Engineer: What surface does this nanobody cover on Xenopus thioredoxin?

Analyst: A largely hydrophobic patch near the C-terminus, where strands meet a helix bearing several charged residues. Structures and binding changes alike are computed by a prediction model, not measured.

Engineer: Here are the sequences, with the nanobody numbered sequentially.

Target: MNQVNDCDELDCVLKKSGRKLVVVALSSKRCGYCKLTTPYLESLIQHMPDVVFIKADVSESQELLEKFKCTGLPAFHFFHNNNRVYFFQGANTEFLGKKIQELRRLCN

Starting binder: QVQLQESGGGLVQPGGSLRLSCAASGSTFSLDYMGWYRQDPGKGRELVALIIENGTTMYAGSVKGRFTISRDNAKNTVYLEMSSLKPEDTAVYYCNAEDWSPGRIPKEFWGQGTQVTVSS

A model of the two together, with the target as the first chain:
């Protein structure tokens, strides 16, 4: 899974993603629940070439924290055509998987 | 508790139009997400259109250009304007809404559904 460390890297990936759904997983080195959700997202990558998965580590980047107004982890921001189309916070892989499937179908 | 009430379904000929409405009661605040799903017999529900509080919308490819979702936050009501209806649009249409709270998954609300039938 590609990682971005600042807003410029994030913006570059968003611009290059075309019409694909982009799932931005906010994480940190201290996020215990991210140890569950990150491997889950990585397991989806080879089966979902139409979705772009990004890890954004907010532990060392104040600008990413501020951009996403992050209040807790893990958090998931969903983009389509450079617009955020969905957001939620929490470590629920069943809900996360359901929402990825629903939203990716709207991007095609 | 929030309750969702759909209306506006019915029988229409191909090429016709319908306007679905979904009113949320029991809430004094705007819901963060409202959407329309549809379900054919024997299949799962599929997301057709969504609108979030800031007005951003998305549509399923099969309805893009024919359906328009909109919301009236003062009335907590979402609308689906359907035009150029096709027999394949025949389904039960469900209103869905979500309240997004920090630190937990969204709290979901569902209507009971309204039938749309497109047949000559």
């Amino acid at each position: 899974m590609n990682q971005v460390n600042d807003c410029d890297e994030l913006d570059c990936v968003l611009k290059k993603s075309g019409r694909k759904l982009v799932v931005v997983a906010l994480s940190s080195k201290r996020c215990g629940y991210c140890k569950l959700t990150t491997p889950y997202l990585e397991s989806l990558i080879q089966h979902m070439p139409d979705v772009v998965f990004i890890k954004a580590d907010v532990s060392e980047s104040q600008e990413l924290l501020e951009k996403f107004k992050c209040t807790g982890l893990p958090a998931f921001h969903f983009f389509h055509n450079n617009n955020r189309v969905y957001f939620f916070q929490g470590a629920n892989t069943e809900f996360l998987g359901k929402k990825i499937q629903e939203l990716r179908r709207l991007c095609n | 508790q929030v309750q969702l009430q759909e209306s506006g379904g019915g029988l229409v000929q191909p090429g016709g139009s319908l306007r679905l409405s979904c009113a949320a009661s029991g809430s004094t605040f705007s819901l963060d997400y409202m959407g329309w799903y549809r379900q054919d017999p024997g299949k799962g529900r599929e997301l057709v259109a969504l609108i979030i509080e800031n007005g951003t919308t998305m549509y399923a490819g099969s309805v893009k250009g024919r359906f328009t979702i909109s919301r009236d936050n003062a009335k907590n009501t979402v609308y689906l304007e359907m035009s150029s209806l096709k027999p394949e649009d025949t389904a039960v249409y469900y209103c869905n809404a979500e309240d997004w709270s920090p630190g937990r998954i969204p709290k979901e609300f569902w209507g009971q559904g309204t039938q749309v039938t497109v047949s000559s």

The starting binder is our reference until a variant beats it. What does L50W do in CDR2?

Analyst: It underperforms in silico. Binder Leu50 rests against target Leu106, while the tryptophan variant has no reliable pose. The bulky ring may not fit there.

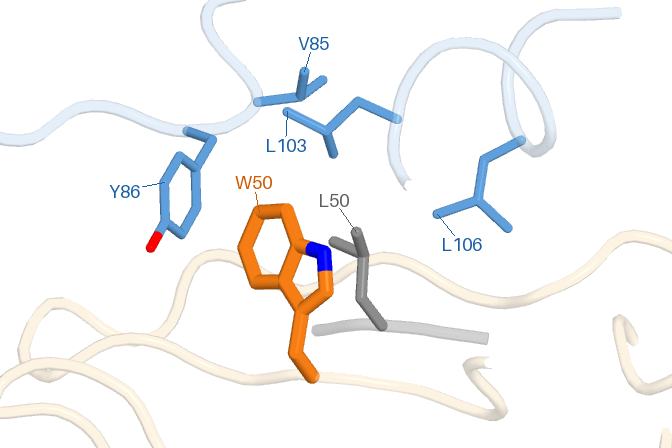
L50W beside target Val85, Tyr86, Leu103 and Leu106, with the old side chain gray, the new one orange and target residues blue. Each close-up shows one of several predicted models, with close polar atoms joined by dashes; some don't hold up in repeat predictions, and the text doesn't count them.

Engineer: And W100F, in CDR3?

Analyst: That is a predicted gain, making it the reference. Phenylalanine keeps tryptophan's contacts with target Tyr86 and Phe87, and binder Glu46 now meets target Arg105. The smaller ring may sit more comfortably against these aromatics.

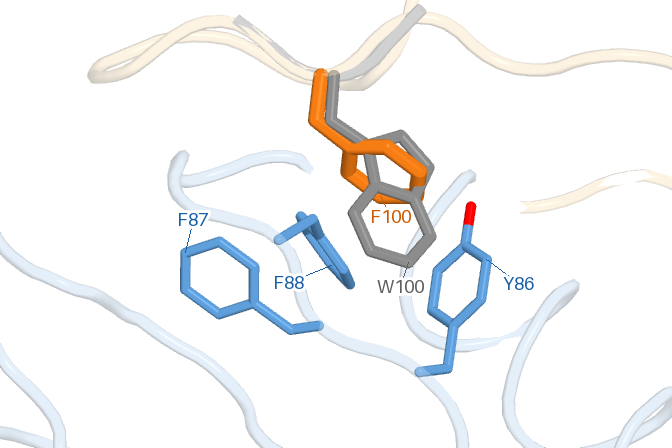
W100F with target Tyr86, Phe87 and Phe88.

Engineer: What about R104I in the same loop?

Analyst: Predicted binding is essentially unchanged, so the reference stays. Both side chains only graze target Gln89, suggesting that neither contributes much. Binder Lys64 is no longer near the like charge of target Arg19, without evident benefit.

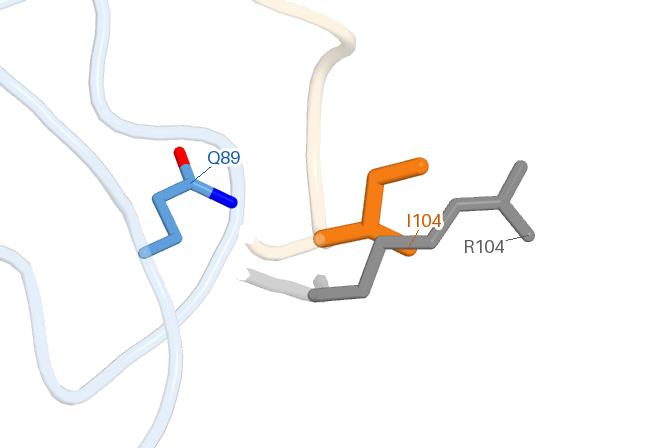
R104I beside target Gln89.

Engineer: How does I52Y fare in CDR2?

Analyst: It underperforms badly in silico. Binder Ile52 makes a hydrophobic contact with target Val85, but tyrosine leaves the complex without a dependable pose. A long, polar-tipped ring probably suits that spot poorly.

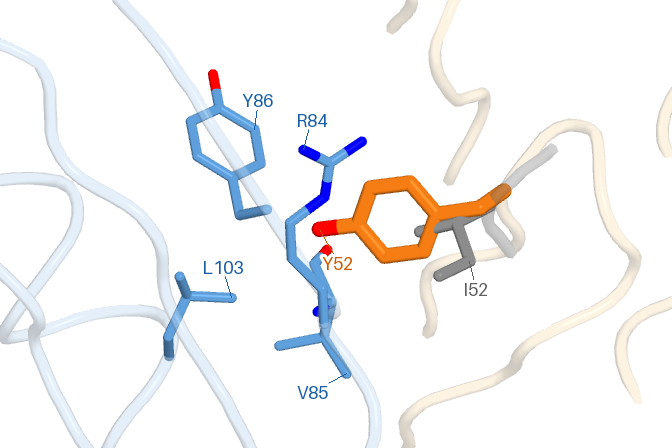
I52Y laid onto the earlier pose, with target Arg84, Val85, Tyr86 and Leu103.

Engineer: What if G103N and P106F go into CDR3 together?

Analyst: They are predicted to diminish binding. Binder Pro106 lies against target Phe88 and Phe95, whereas phenylalanine only brushes Tyr86 and Phe95. Position 103 trades a faint touch on target Gln89 for others on Lys69 and Thr71. Binder Met58 gains target Cys107, but binder Ile105 loses Phe88, and binder Glu46 loses its salt bridge to Arg105. Either change might unsettle the loop.

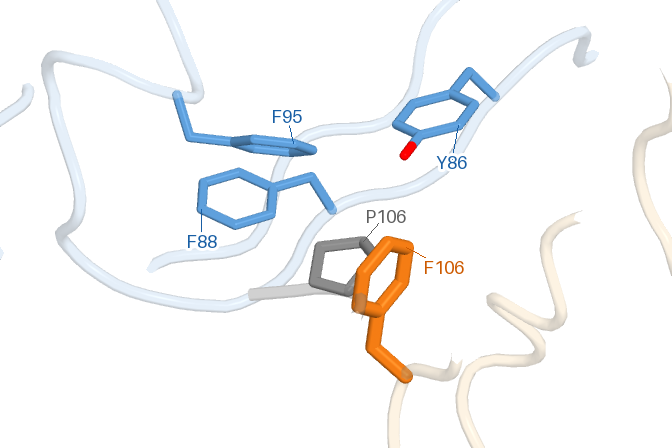
P106F with target Tyr86, Phe88 and Phe95.

Engineer: What does Y33V do in CDR1?

Analyst: It brings a large predicted loss. Binder Tyr33 covers target Val85 and Tyr86, and with valine no convincing pose emerges. The shorter side chain presumably covers too little of that strand.

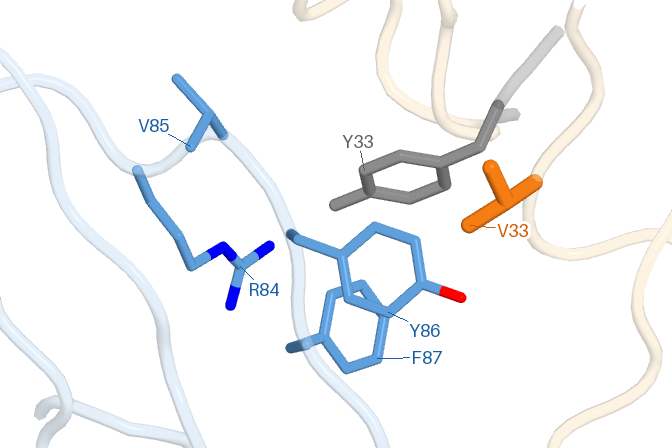
Y33V with target Arg84, Val85, Tyr86 and Phe87.

Engineer: And Y33V with T56M in CDR2?

Analyst: The pair falls far short in silico, again with an uncertain pose. Binder Thr56 only skims target Asn83. Since Y33V alone does similar damage, we learn little about methionine.

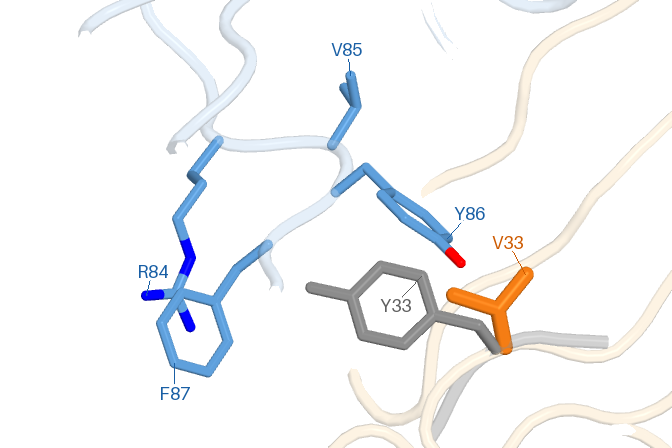
Y33V laid onto the earlier pose, with target Arg84, Val85, Tyr86 and Phe87.

Engineer: How about Y59F in CDR2 with F100Y?

Analyst: Predicted binding drops sharply, and no pose is trustworthy. In the reference, binder Tyr59 hardly reaches target Leu106, while Phe100 sits against Tyr86 and Phe87. A hydroxyl at 100 could be costly to bury, but the two changes can't be separated.

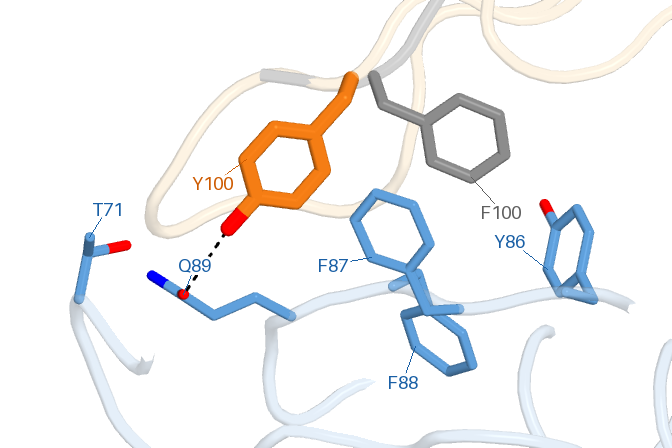
F100Y with target Thr71, Tyr86, Phe87, Phe88 and Gln89.

Engineer: What happens with T56P alone?

Analyst: A large predicted loss, with no settled pose. Threonine's slight contact with target Asn83 seems too small to explain it. Proline restricts the backbone and lacks an amide hydrogen, so it may distort CDR2.

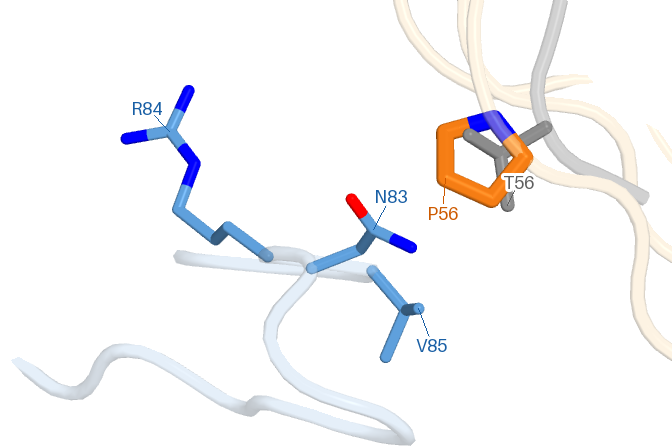
T56P with target Asn83, Arg84 and Val85.

Engineer: And Y33G?

Analyst: It is predicted to diminish binding greatly. Glycine removes the whole side chain that covers target Val85 and Tyr86, and the pose becomes unreliable. As with valine, the missing ring is the likely cause.

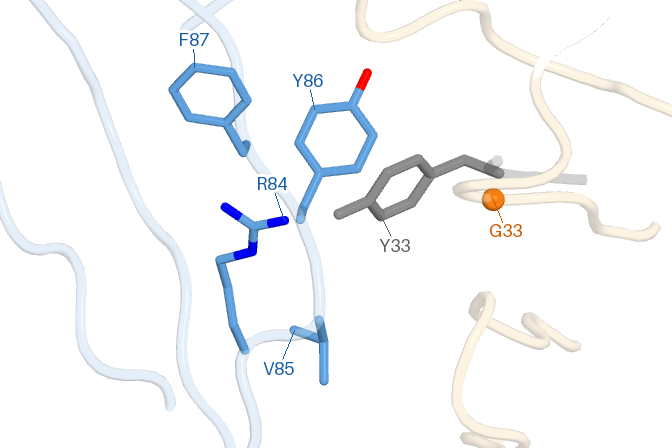
Y33G with target Arg84, Val85, Tyr86 and Phe87.

Engineer: What about T56I with P102G in CDR3?

Analyst: This variant strongly outperforms in silico and becomes the reference. Binder Ile56 packs against target Asn83, which threonine only skims. Binder Pro102 lightly touches target Thr71 and Gln89, while glycine makes no lasting contact. Better packing, a freer CDR3 or both could be responsible.

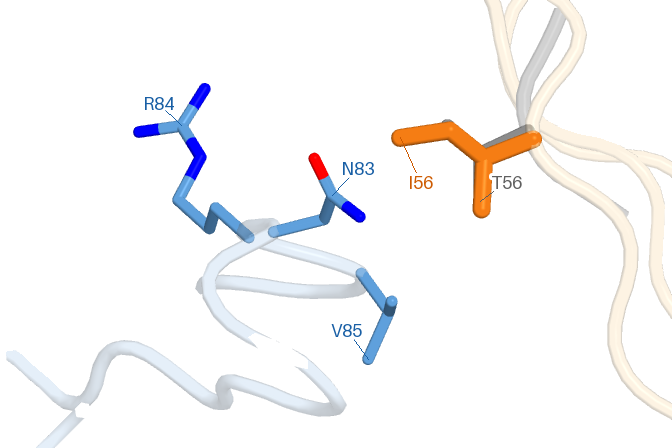
T56I with target Asn83, Arg84 and Val85.

Engineer: How do L50A and M58R do together in CDR2?

Analyst: They give a large predicted loss and no credible pose. Binder Leu50 and Met58 both contact target Leu106, and Met58 also reaches His80 and Val85. Shrinking one and charging the other plausibly breaks up this hydrophobic cluster, though their shares are unknown.

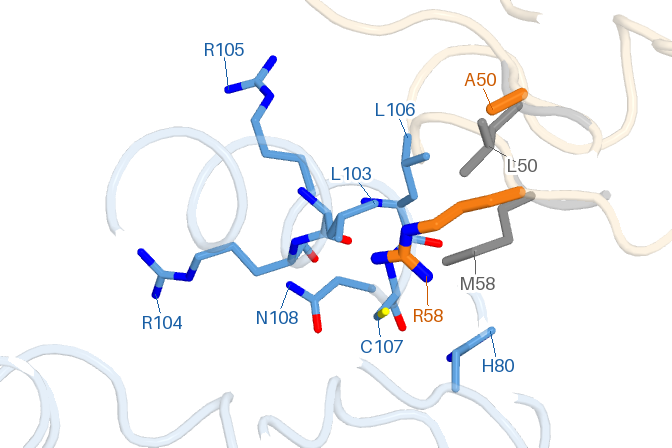
M58R and L50A laid onto the earlier pose, with target His80, Leu103, Arg104, Arg105, Leu106, Cys107 and Asn108.

Engineer: And Y33V with I105G in CDR3?

Analyst: That underperforms heavily in silico. Val33 still touches target Tyr86, but binder position 105 gives up target Phe88 and Phe95, only grazing Gln89 and Gly90. The pose shifts: binder Leu50, Ile52 and Ile56 lose their partners, while Ile56, Glu98 and Phe100 find new ones. Y33V is harmful by itself, so glycine's part is unclear.

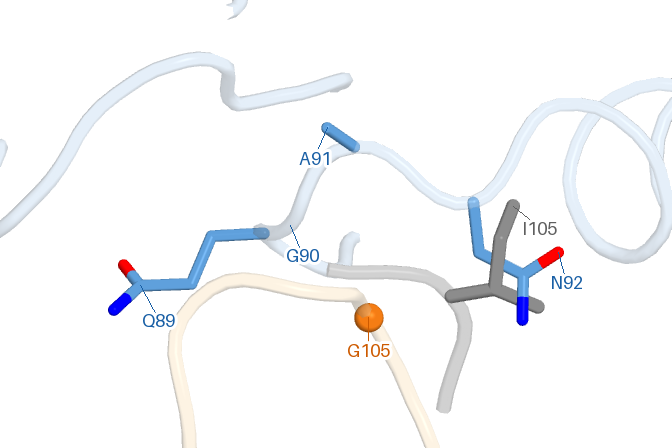
I105G, with the old binder laid onto the new pose, beside target Gln89, Gly90, Ala91 and Asn92.

Engineer: What does E98K do in CDR3?

Analyst: It is predicted to diminish binding severely. Binder Glu98 hydrogen-bonds to target Tyr86 and forms a salt bridge with target Lys99. Lysine still lies against Tyr86 but makes neither bond, and probably repels Lys99. Nearby packing rearranges too, with binder Tyr33 moving from target Tyr86 to Val85.

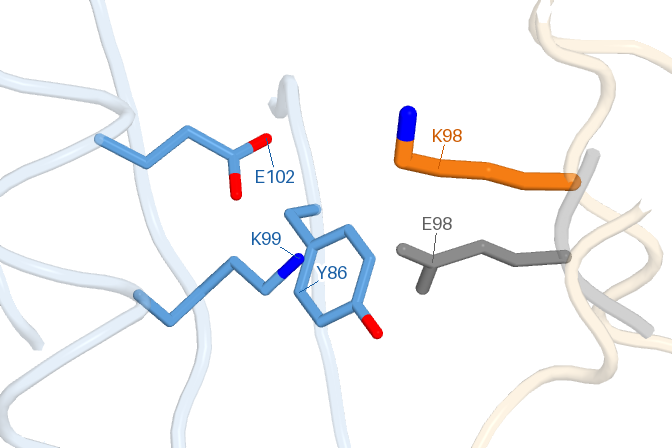
E98K with target Tyr86, Lys99 and Glu102.

Engineer: How about N54R in CDR2?

Analyst: It is predicted to boost binding and becomes the reference. Binder Asn54 has no consistent partner, whereas arginine hydrogen-bonds to target Asn83, probably thanks to its longer reach. Binder Pro106 also moves from target Phe95 to Tyr86.

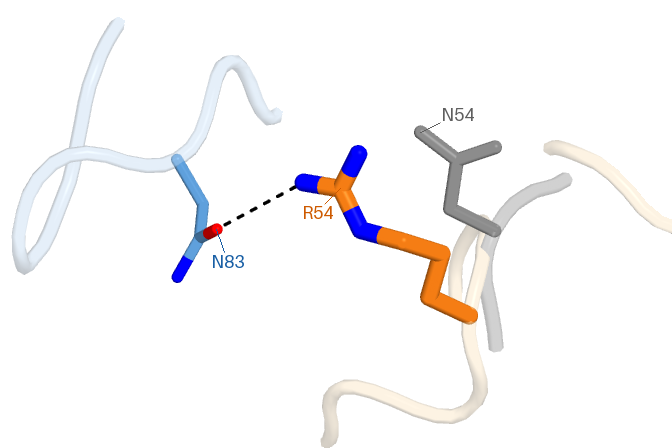
N54R beside target Asn83.

Engineer: What about Y33V with G103P on this reference?

Analyst: The result is a large predicted loss. Val33 keeps contact with target Tyr86, proline lacks binder Gly103's faint touch on target Gln89, and binder Pro106 returns from Tyr86 to Phe95. These small differences don't explain so large a drop.

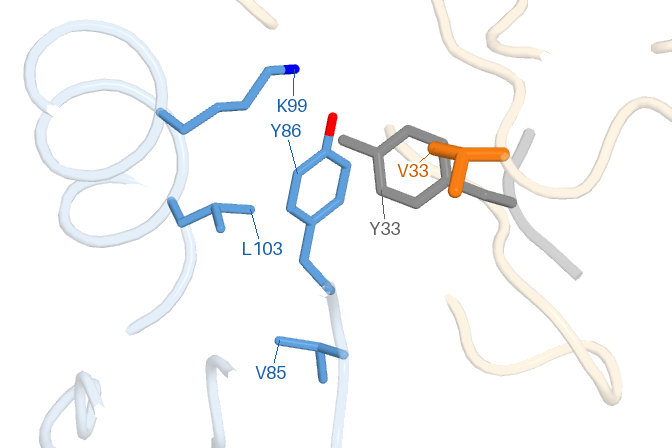
Y33V, from the variant with G103P, beside target Val85, Tyr86, Lys99 and Leu103.

Engineer: And Y33V alone on the same reference?

Analyst: It also underperforms by a wide margin in silico, so G103P isn't needed for the drop. Valine again touches target Tyr86, and binder Pro106 makes the same switch. Merely reaching Tyr86 is apparently no substitute for tyrosine's broad aromatic face.

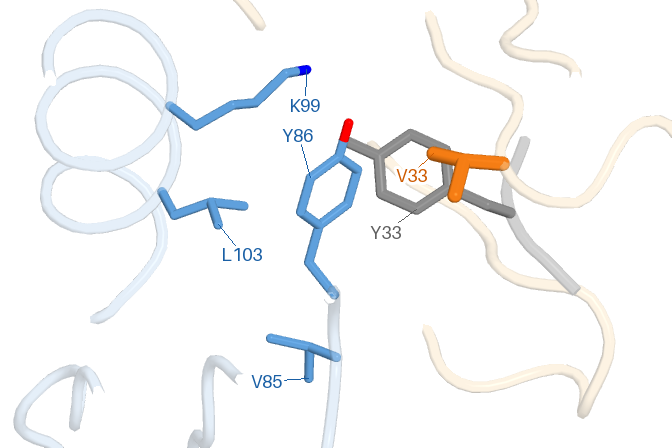
Y33V alone, with target Val85, Tyr86, Lys99 and Leu103.

Engineer: Which design comes out best overall?

Analyst: The one carrying W100F, T56I, P102G and N54R. It far outperforms the starting binder in silico, with a confidently predicted interface.

Final binder: QVQLQESGGGLVQPGGSLRLSCAASGSTFSLDYMGWYRQDPGKGRELVALIIERGITMYAGSVKGRFTISRDNAKNTVYLEMSSLKPEDTAVYYCNAEDFSGGRIPKEFWGQGTQVTVSS

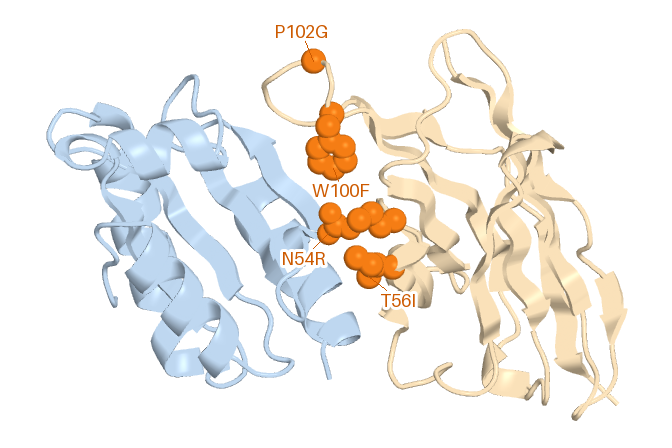
The whole final complex, with the target pale blue, the binder pale orange and side chains that differ from the start as orange spheres.

Engineer: So what does this target want from a binder?

Analyst: The predictions favor aromatic rings around target Tyr86, with tyrosine at binder position 33 and phenylalanine at 100, plus an acid at 98 to engage Tyr86 and Lys99. They favor medium-sized hydrophobic side chains over target Val85 and Leu106, supplied by binder Leu50, Ile52 and Met58. At target Asn83, they favor Arg54's hydrogen bond and Ile56's packing, although Ile56's gain comes only alongside Gly102.

Binder Ile105 covers target Phe95, and its neighbor Pro106 meets Tyr86. Position 104 tolerates isoleucine, consistent with Arg104 bonding to target Gln89 through its backbone. Framework Tyr37 and Leu47 contact target Glu102 and Leu106, but no variant tests them.

The changes to avoid, on these predictions, are small residues at binder position 33, bulky rings at 50 or 52, proline at 56 and a positive charge at 98.